# Shaping a minibinder for a DUF3368 protein

The target was a DUF3368 domain-containing protein from Mucilaginibacter.

Target sequence: MNNIVITEIQLAATFYRSGLLKYFNSDELAFHITDICYKHKILAINNDKLTAQKMVDAGLLKVVTLDESQMGEVDRLHHFYKPQFIVKTVTALVLAQQTGYKLLSQDDLLRETAAHDFKIRAINKGWLIEILVNEIRMMGETIDVDLVKQII

Starting binder sequence: GLSPEERQARVEEVIDIADSFREVPERNPNSTEEQRETLKRLAENLVDEIFAEYKAENPEDADDFSDEYIAAVTEEIKNEIERRFREKQ

Predicted structure:
């Protein structure tokens, strides 16, 4: 079971468009995003917004609303880490910490901080590609890794 | 710059994000003041951060979102948070 926290819909959308996710159902793979991160789409292109909605409908992207206790923790940690981490980023850290799920980010500082300060398993796109390709190959499927890496 | 319709659409996106704070208040009515202030503080930071990101990526639109305008959006959101808490009481 792969449970992956993200800070932005674009990451989930690019994995969806790559064709990697068609081998997994929602019980085997799910992206998790806080509602604040999900709604933070002011810079997102329409294709990513549409793809993210398809993923939500399919159960591959789960939008999580933080409770009051979690938001209190967000406030505390945001005060500590600002300006290097913004509110939405801190909501993802709190979600990953409390669930134990992997955190996917292209931000080196975020991954380093997550790993060292929170003991979160923090990965980048390349590492997630390797995990998923390995699982697909274990299913006996052939996958064009170079094409996937070009898309993602 | 943005047309009036485009600017309003950006503001609606920010308001929609801040709506996430409305979903928090399923709680003890007697412990609302500190919680309201926490959510208002987070909303203020969120609004500032969203507009800062937008202006950094779209410098040609930066003048459409003055500090005074952003403060007005922030106050609208904080007032909505307060209104929602009162309705839950």
């Amino acid at each position: 079971m792969n449970n992956i926290v993200i800070t932005e819909i674009q990451l989930a959308a690019t994995f969806y468009r790559s064709g990697l996710l068609k081998y997994f159902n929602s019980d085997e793979l799910a992206f998790h995003i806080t509602d604040i991160c999900y709604k933070h789409k002011i810079l997102a292109i329409n294709n990513d917004k549409l793809t993210a909605q398809k993923m939500v409908d399919a159960g591959l992207l789960k939008v999580v609303t933080l409770d009051e206790s979690q938001m209190g923790e967000v406030d505390r940690l945001h005060h500590f880490y600002k300006p290097q981490f913004i509110v939405k980023t801190v909501t993802a850290l709190v979600l990953a910490q409390q669930t134990g799920y992997k955190l996917l980010s292209q931000d080196d500082l975020l991954r380093e901080t997550a790993a060292h300060d929170f003991k979160i398993r923090a990965i980048n796109k390349g590492w997630l590609i390797e995990i998923l390709v390995n699982e697909i190959r274990m299913m006996g499927e052939t996958i064009d890794v170079d094409l996937v890496k070009q898309i993602i | 710059g943005l047309s009036p319709e485009e600017r309003q659409a950006r503001v609606e996106e920010v308001i929609d994000i801040a709506d996430s704070f409305r979903e928090v208040p399923e709680r003890n009515p007697n412990s609302t003041e500190e919680q309201r202030e926490t959510l208002k503080r987070l909303a203020e930071n969120l609004v500032d951060e969203i507009f800062a990101e937008y202006k950094a990526e779209n410098p040609e639109d930066a003048d459409d979102f003055s500090d005074e305008y952003i403060a007005a959006v922030t106050e609208e959101i904080k007032n909505e948070i307060e209104r929602r808490f009162r309705e839950k009481q």

All structures and binding effects described here were computed, and they remain estimates until tested by experiment.

## The helices facing target Glu68, Met71 and His78

Round 1 tried Q35N/N45L on the starting design, the first template, and the prediction was that binding went sharply down. In the template's second helix, Gln35 lay against target Glu68 and Asn45 against target His78. The changes shortened one amide side chain and replaced the other with a hydrocarbon. The variant could not be placed reliably on the target, so its contacts were unknown and neither change could be singled out. Both were dropped.

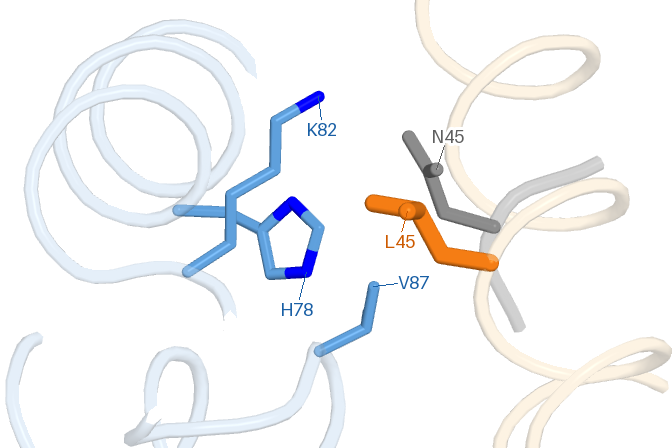
N45L near target His78, Lys82 and Val87, with the variant overlaid on the template's pose, the old side chain gray, the new one orange and target residues blue. Here and below, any dashes link polar atoms that lie close in one sampled model; a bond that most other predictions lack is treated as absent in the text.

With R10F/Q35H in round 2, predicted binding weakened greatly. Binder Arg10, in the first helix, had rested on target Ile42. Phenylalanine might seem a natural partner for isoleucine, but it arrived together with a rigid histidine ring in place of the flexible glutamine beside target Glu68. No dependable arrangement emerged to show which was the problem, and the template stood.

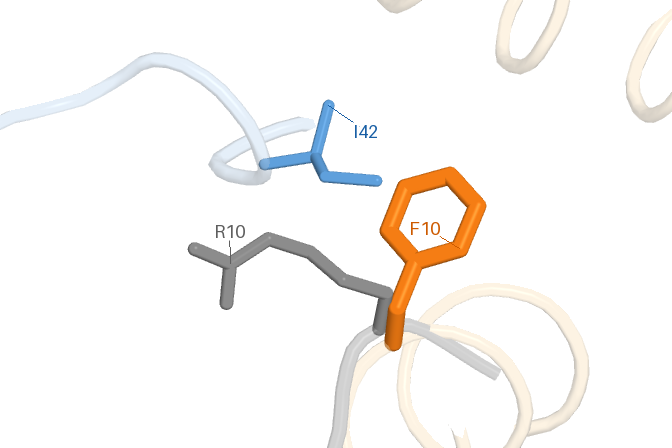
R10F beside target Ile42, with the variant overlaid on the template's pose.

In round 3, the F21L variant showed improved predicted binding and became the template. Phe21, in the binder's first helix, had pressed against target Ile36 and Met71, whereas Leu21 only grazed them. Less contact does not by itself explain a gain. Possibly the smaller side chain kept the patch hydrophobic while letting the neighbouring residues settle more comfortably.

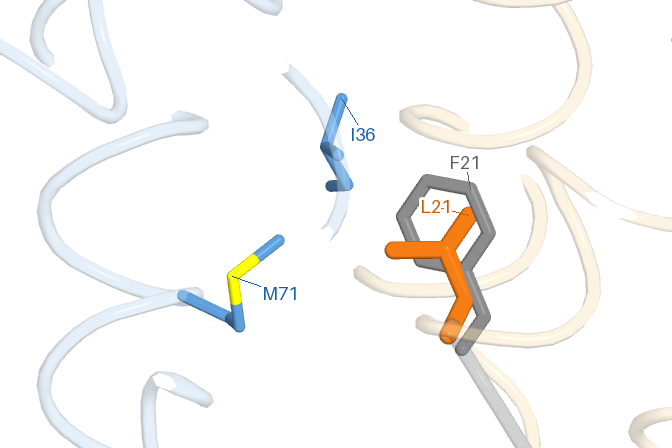
F21L beside target Ile36 and Met71.

Once Q35N was made alone in round 4, the binder was predicted to hold the target far more loosely. Binder Gln35 had leaned on target Glu68, and with Asn35 the complex had no trustworthy geometry. Asparagine carries the same amide on a chain one carbon shorter, which suggested that reach or orientation mattered in this template. The change was not kept.

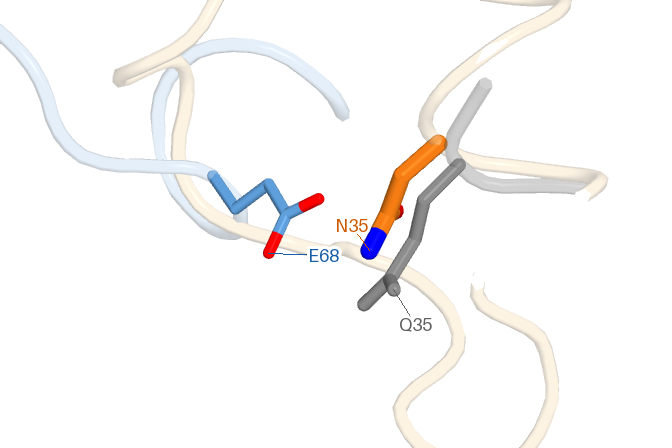
Q35N beside target Glu68, with the variant superimposed on the template's pose.

Round 5 returned to Q35N/N45L, now with Leu21 in the binder, and the computed call was that binding fell steeply. This time contacts could be read. Binder Asn35 still met target Glu68, and Leu45 touched target Val87 as well as the His78 that Asn45 had reached. These reasonable-looking contacts did not explain the loss, and the template was unchanged.

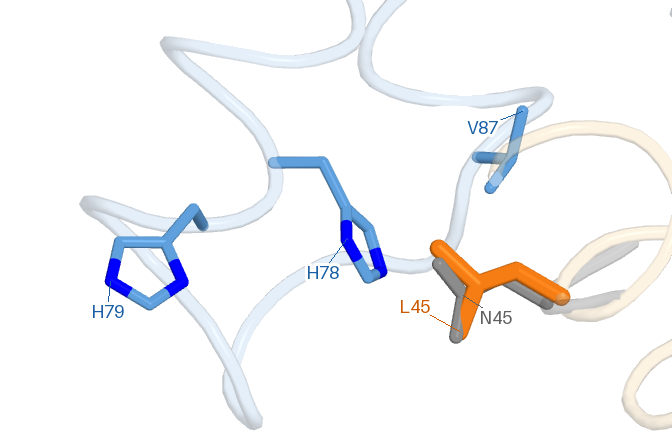
N45L with target His78, His79 and Val87.

With A9E/Q35N in round 6, modelled binding weakened severely, and the pair was set aside. Ala9, in the binder's first helix, had no lasting contact with the target, while Gln35 had its contact with target Glu68. The variant's position was uncertain. Adding a negative charge away from the interface evidently did not compensate for the shorter amide.

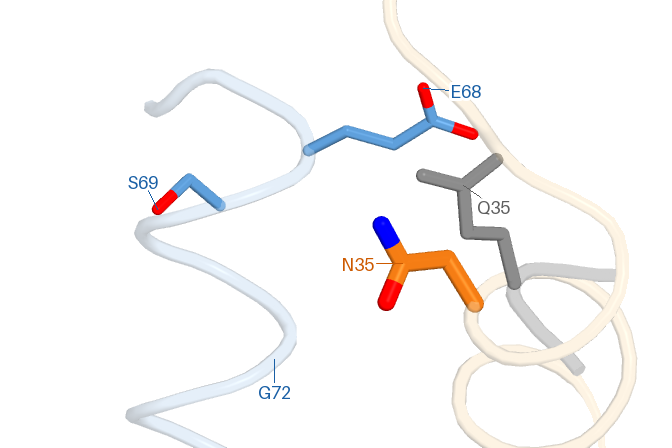
Q35N near target Glu68, Ser69 and Gly72, with the variant overlaid on the template's pose.

The R22W/Q35N variant of round 7 showed greatly reduced predicted binding and was also discarded. Binder Arg22, another first-helix residue, had not engaged the target consistently. Exchanging its charge for a large aromatic ring gave no rescue: as with Q35N alone, the binder could not be positioned with confidence.

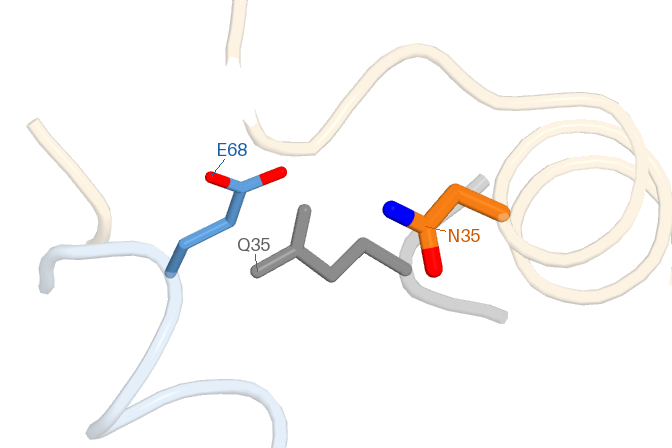
Q35N and target Glu68, with the variant superimposed on the template's pose.

Once Q35H/L42I/E53S was introduced in round 8, the binder was expected to bind much more loosely. All three sites lay along its second helix, where Gln35 had met target Glu68, Leu42 had nestled among target Met71, Asp75 and Val87, and Glu53 had hydrogen-bonded to target His40. Isoleucine branches closer to the backbone than leucine, and serine lacks glutamate's reach and charge. Any of these contacts might have suffered, but there was no reliable complex to inspect. The template stayed.

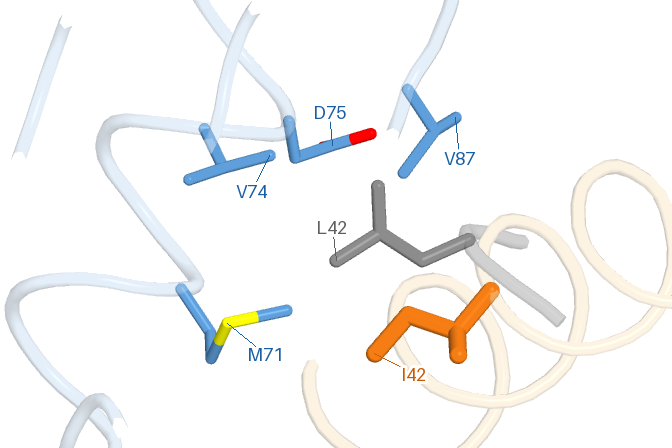
L42I among target Met71, Val74, Asp75 and Val87, with the variant overlaid on the template's pose.

## Behind the interface and along its rim

Round 9 tested I81V, and the prediction put binding down, so Ile81 stayed. Neither residue at this site in the binder's third helix made steady contact with the target. A close approach between binder Glu23 and target Asp35, both negative, disappeared, which should if anything have helped. The contacts therefore offered no explanation, although removing a carbon may have loosened the binder's own packing.

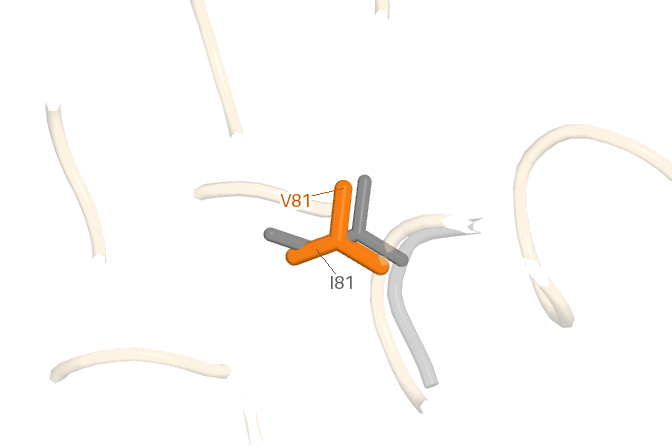
I81V in the binder, with no target residue near enough to be drawn.

With E13L/D19E/S31Y in round 10, predicted binding weakened markedly, and the template was retained. Binder Glu13 and Asp19 had only brushed target Ile42 and Lys39, respectively, while Ser31, in a binder loop, had hydrogen-bonded to target Glu68. Tyrosine also has a hydroxyl but holds it much farther out, so that bond may have been lost. With three changes and an unresolved binding geometry, this remained a guess.

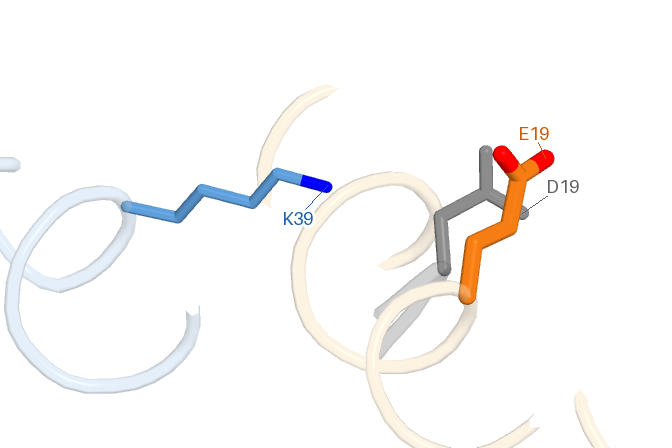
D19E beside target Lys39.

In round 11, the A9E/P25A/Q35N variant showed improved binding in the model, and all three changes entered the template. Binder Glu9 still made no regular target contact. Ala25 lightly touched target Glu68, which Pro25 had not steadily done, and Asn35 both lay against that glutamate and hydrogen-bonded to it.

The instructive comparison was round 6, which lacked only P25A and fared far worse, so P25A made the difference in this combination. Proline restricts the backbone and lacks the amide hydrogen used in helical hydrogen bonds. Replacing it may have let the end of the first helix adjust so that the shorter Asn35 could engage its partner well.

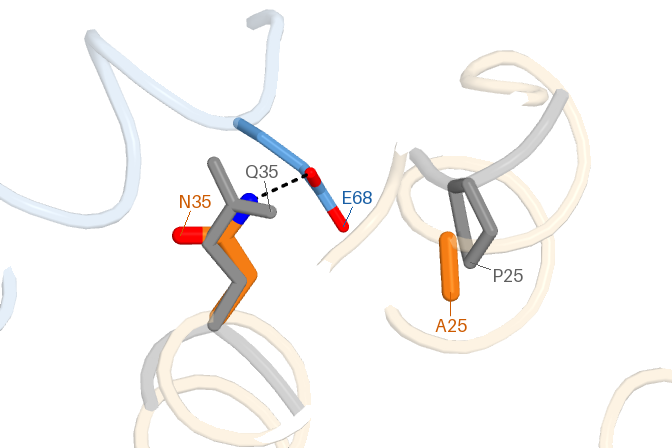
Q35N and P25A around target Glu68.

## The surface from target Ile42 to Val87

Once E13F/L21Y was made in round 12, the binder was predicted to bind far more loosely, and both changes were dropped. Its Glu13 had grazed target Ile42 and Lys49, whereas Phe13 sat against target Lys39, His40 and Ile42. Tyr21 made fuller contact with target Ile36 and Met71 than Leu21 had. Elsewhere, binder Ile17 shifted from target His40 to Ile36, and the hydrogen bonds from binder Asp16 to target Lys39 and from binder Ser20 to target Asp35 vanished. The two rings may have displaced the first helix, a reading consistent with the earlier preference for leucine over phenylalanine at position 21.

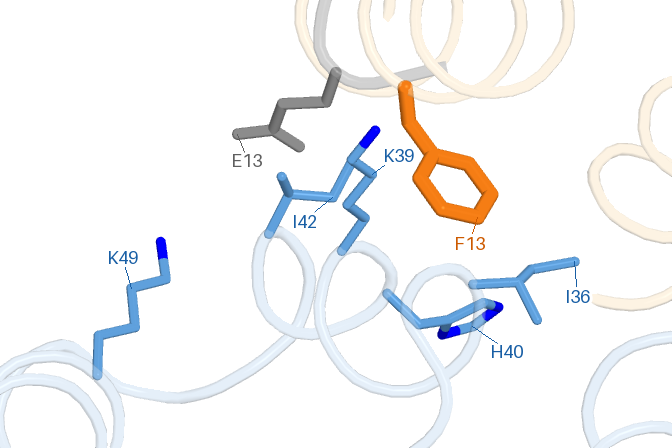
E13F among target Ile36, Lys39, His40, Ile42 and Lys49.

For E26R/N45L/A62F in round 13, the computed verdict was that binding went far down. Binder positions 26 and 62 had no stable target contact before or after. Leu45 kept the contact with target His78 and added target Val87, but binder Arg27 lost a hydrogen bond to the backbone of target Leu66. The neighbouring charge reversal might have disturbed that bond, though the changes could not be separated. None was carried forward.

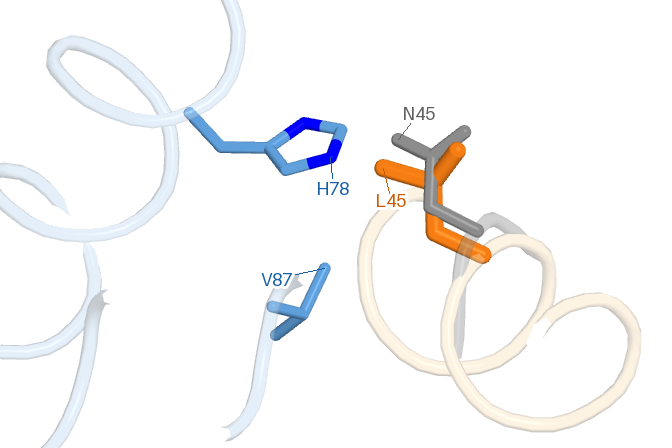
N45L beside target His78 and Val87.

With L21H/A25G/E49D in round 14, expected binding weakened drastically, leaving the template as it was. Binder Glu49 had hydrogen-bonded to target His78 and to the backbone of target Val87 while resting on target Ile86, and the shorter aspartate might not span those partners. Histidine also brought polarity to the light contact with target Ile36 and Met71, and glycine may have destabilized the binder helix near target Glu68. No well-defined complex was available to distinguish these possibilities.

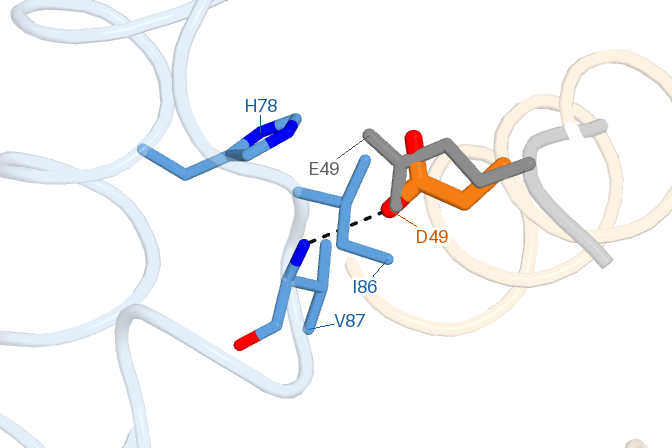
E49D with target His78, Ile86 and Val87.

The R10M/N45L variant of round 15 showed stronger predicted binding and became the template. Binder Met10 kept the contact that Arg10 had with target Ile42 and extended it to target Leu43. At position 45, leucine traded target His78 for Val87. Both changes thus paired nonpolar side chains with nonpolar partners, a plausible source of the gain.

The first helix also adjusted. Binder Val14 met target Ile42, Leu21 settled against target Met71, and Glu13 hydrogen-bonded to the backbone of target Leu43. The bonds made by binder Asp16 and Ser20 were lost, as in round 12, so they were apparently dispensable. Since N45L had also appeared in poor variants and R10M was never tried alone, the credit belonged to the pair.

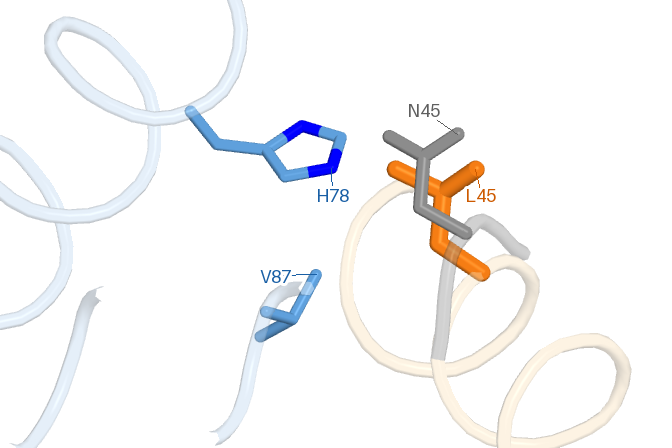
N45L with target His78 and Val87.

Once V14I/A25L/N79D was introduced in round 16, the modelled binder held the target much more loosely, and the changes were rejected. Although larger than valine, binder Ile14 only skimmed target Ile42. Leu25 touched target Glu68 as lightly as alanine had, and position 79, in the third helix, stayed out of steady contact. Binder Met10 and Glu13 lost their links to target Leu43, and binder Leu39 lost target Glu68. Added bulk may have eased the helices out of position, despite new contacts from binder Glu53 to target Leu43 and Ile86.

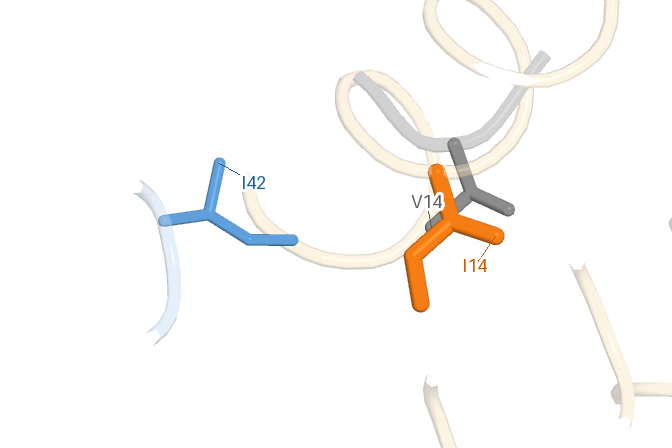
V14I beside target Ile42.

Round 17 tested L46F, and the predicted call was a large fall in binding, so leucine stayed. Leu46, in the binder's second helix, had sat against target Ile36 and Val87. Phe46 kept both and reached target Lys88, while binder Glu53 and Glu57 gained contact with target Leu43. On the first helix, however, Met10 and Glu13 lost target Leu43 and Val14 lost target Ile42. The ring probably acted as a wedge, gaining local contact at the expense of the neighbouring helix.

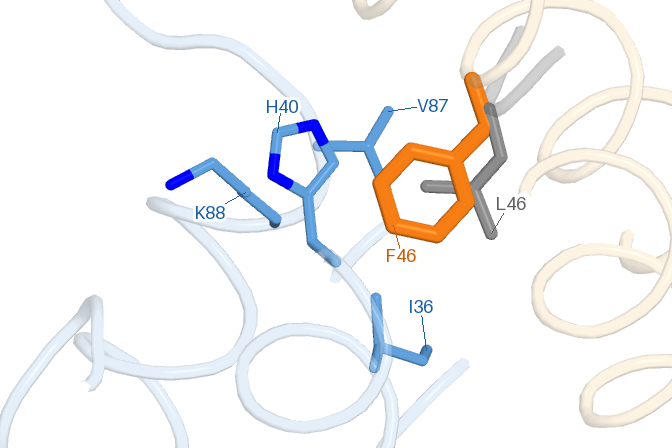
L46F among target Ile36, His40, Val87 and Lys88.

## The interface as a whole

The best design was the template from round 15, which carried A9E/R10M/F21L/P25A/Q35N/N45L. It was predicted to bind far better than the starting design, and its interface was modelled with confidence.

Final binder sequence: GLSPEERQEMVEEVIDIADSLREVAERNPNSTEENRETLKRLAELLVDEIFAEYKAENPEDADDFSDEYIAAVTEEIKNEIERRFREKQ

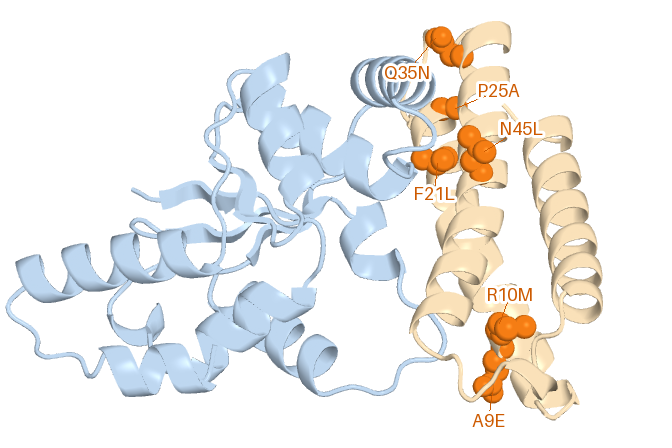
The whole final complex, with the target pale blue, the binder pale orange and the side chains that differ from the start as orange spheres.

The predictions favored moderately sized nonpolar side chains over much of the target's hydrophobic surface. Binder Met10 and Val14, together with the unchanged Ile50, Phe51 and Tyr54, covered the patch at target Ile42 and Leu43. Binder Leu21 and Leu39 met target Met71, and binder Leu42, Leu45 and Leu46 gathered around target Val87.

Around these patches, the favored design supplied polar partners of suitable length. Target Glu68 received hydrogen bonds from binder Asn28, Ser31 and Asn35, the last of which was favored only when alanine replaced Pro25. Binder Glu49 bridged target His78 and the backbone of target Val87, and binder Glu53 hydrogen-bonded to target His40. Salt bridges joined binder Arg41 to target Asp75, binder Glu53 to target Lys41 and Lys88, and binder Glu57 to target Lys41, although none was tested in isolation.

The clearest things to avoid, by these predictions, were phenylalanine at binder positions 21 and 46, asparagine at 35 while Pro25 remained, and trimming Ile81 to valine behind the interface. Extra bulk at binder positions 13, 14 or 31 and shorter side chains at 49 or 53 also fared poorly, but only in combinations, so those cautions were less certain.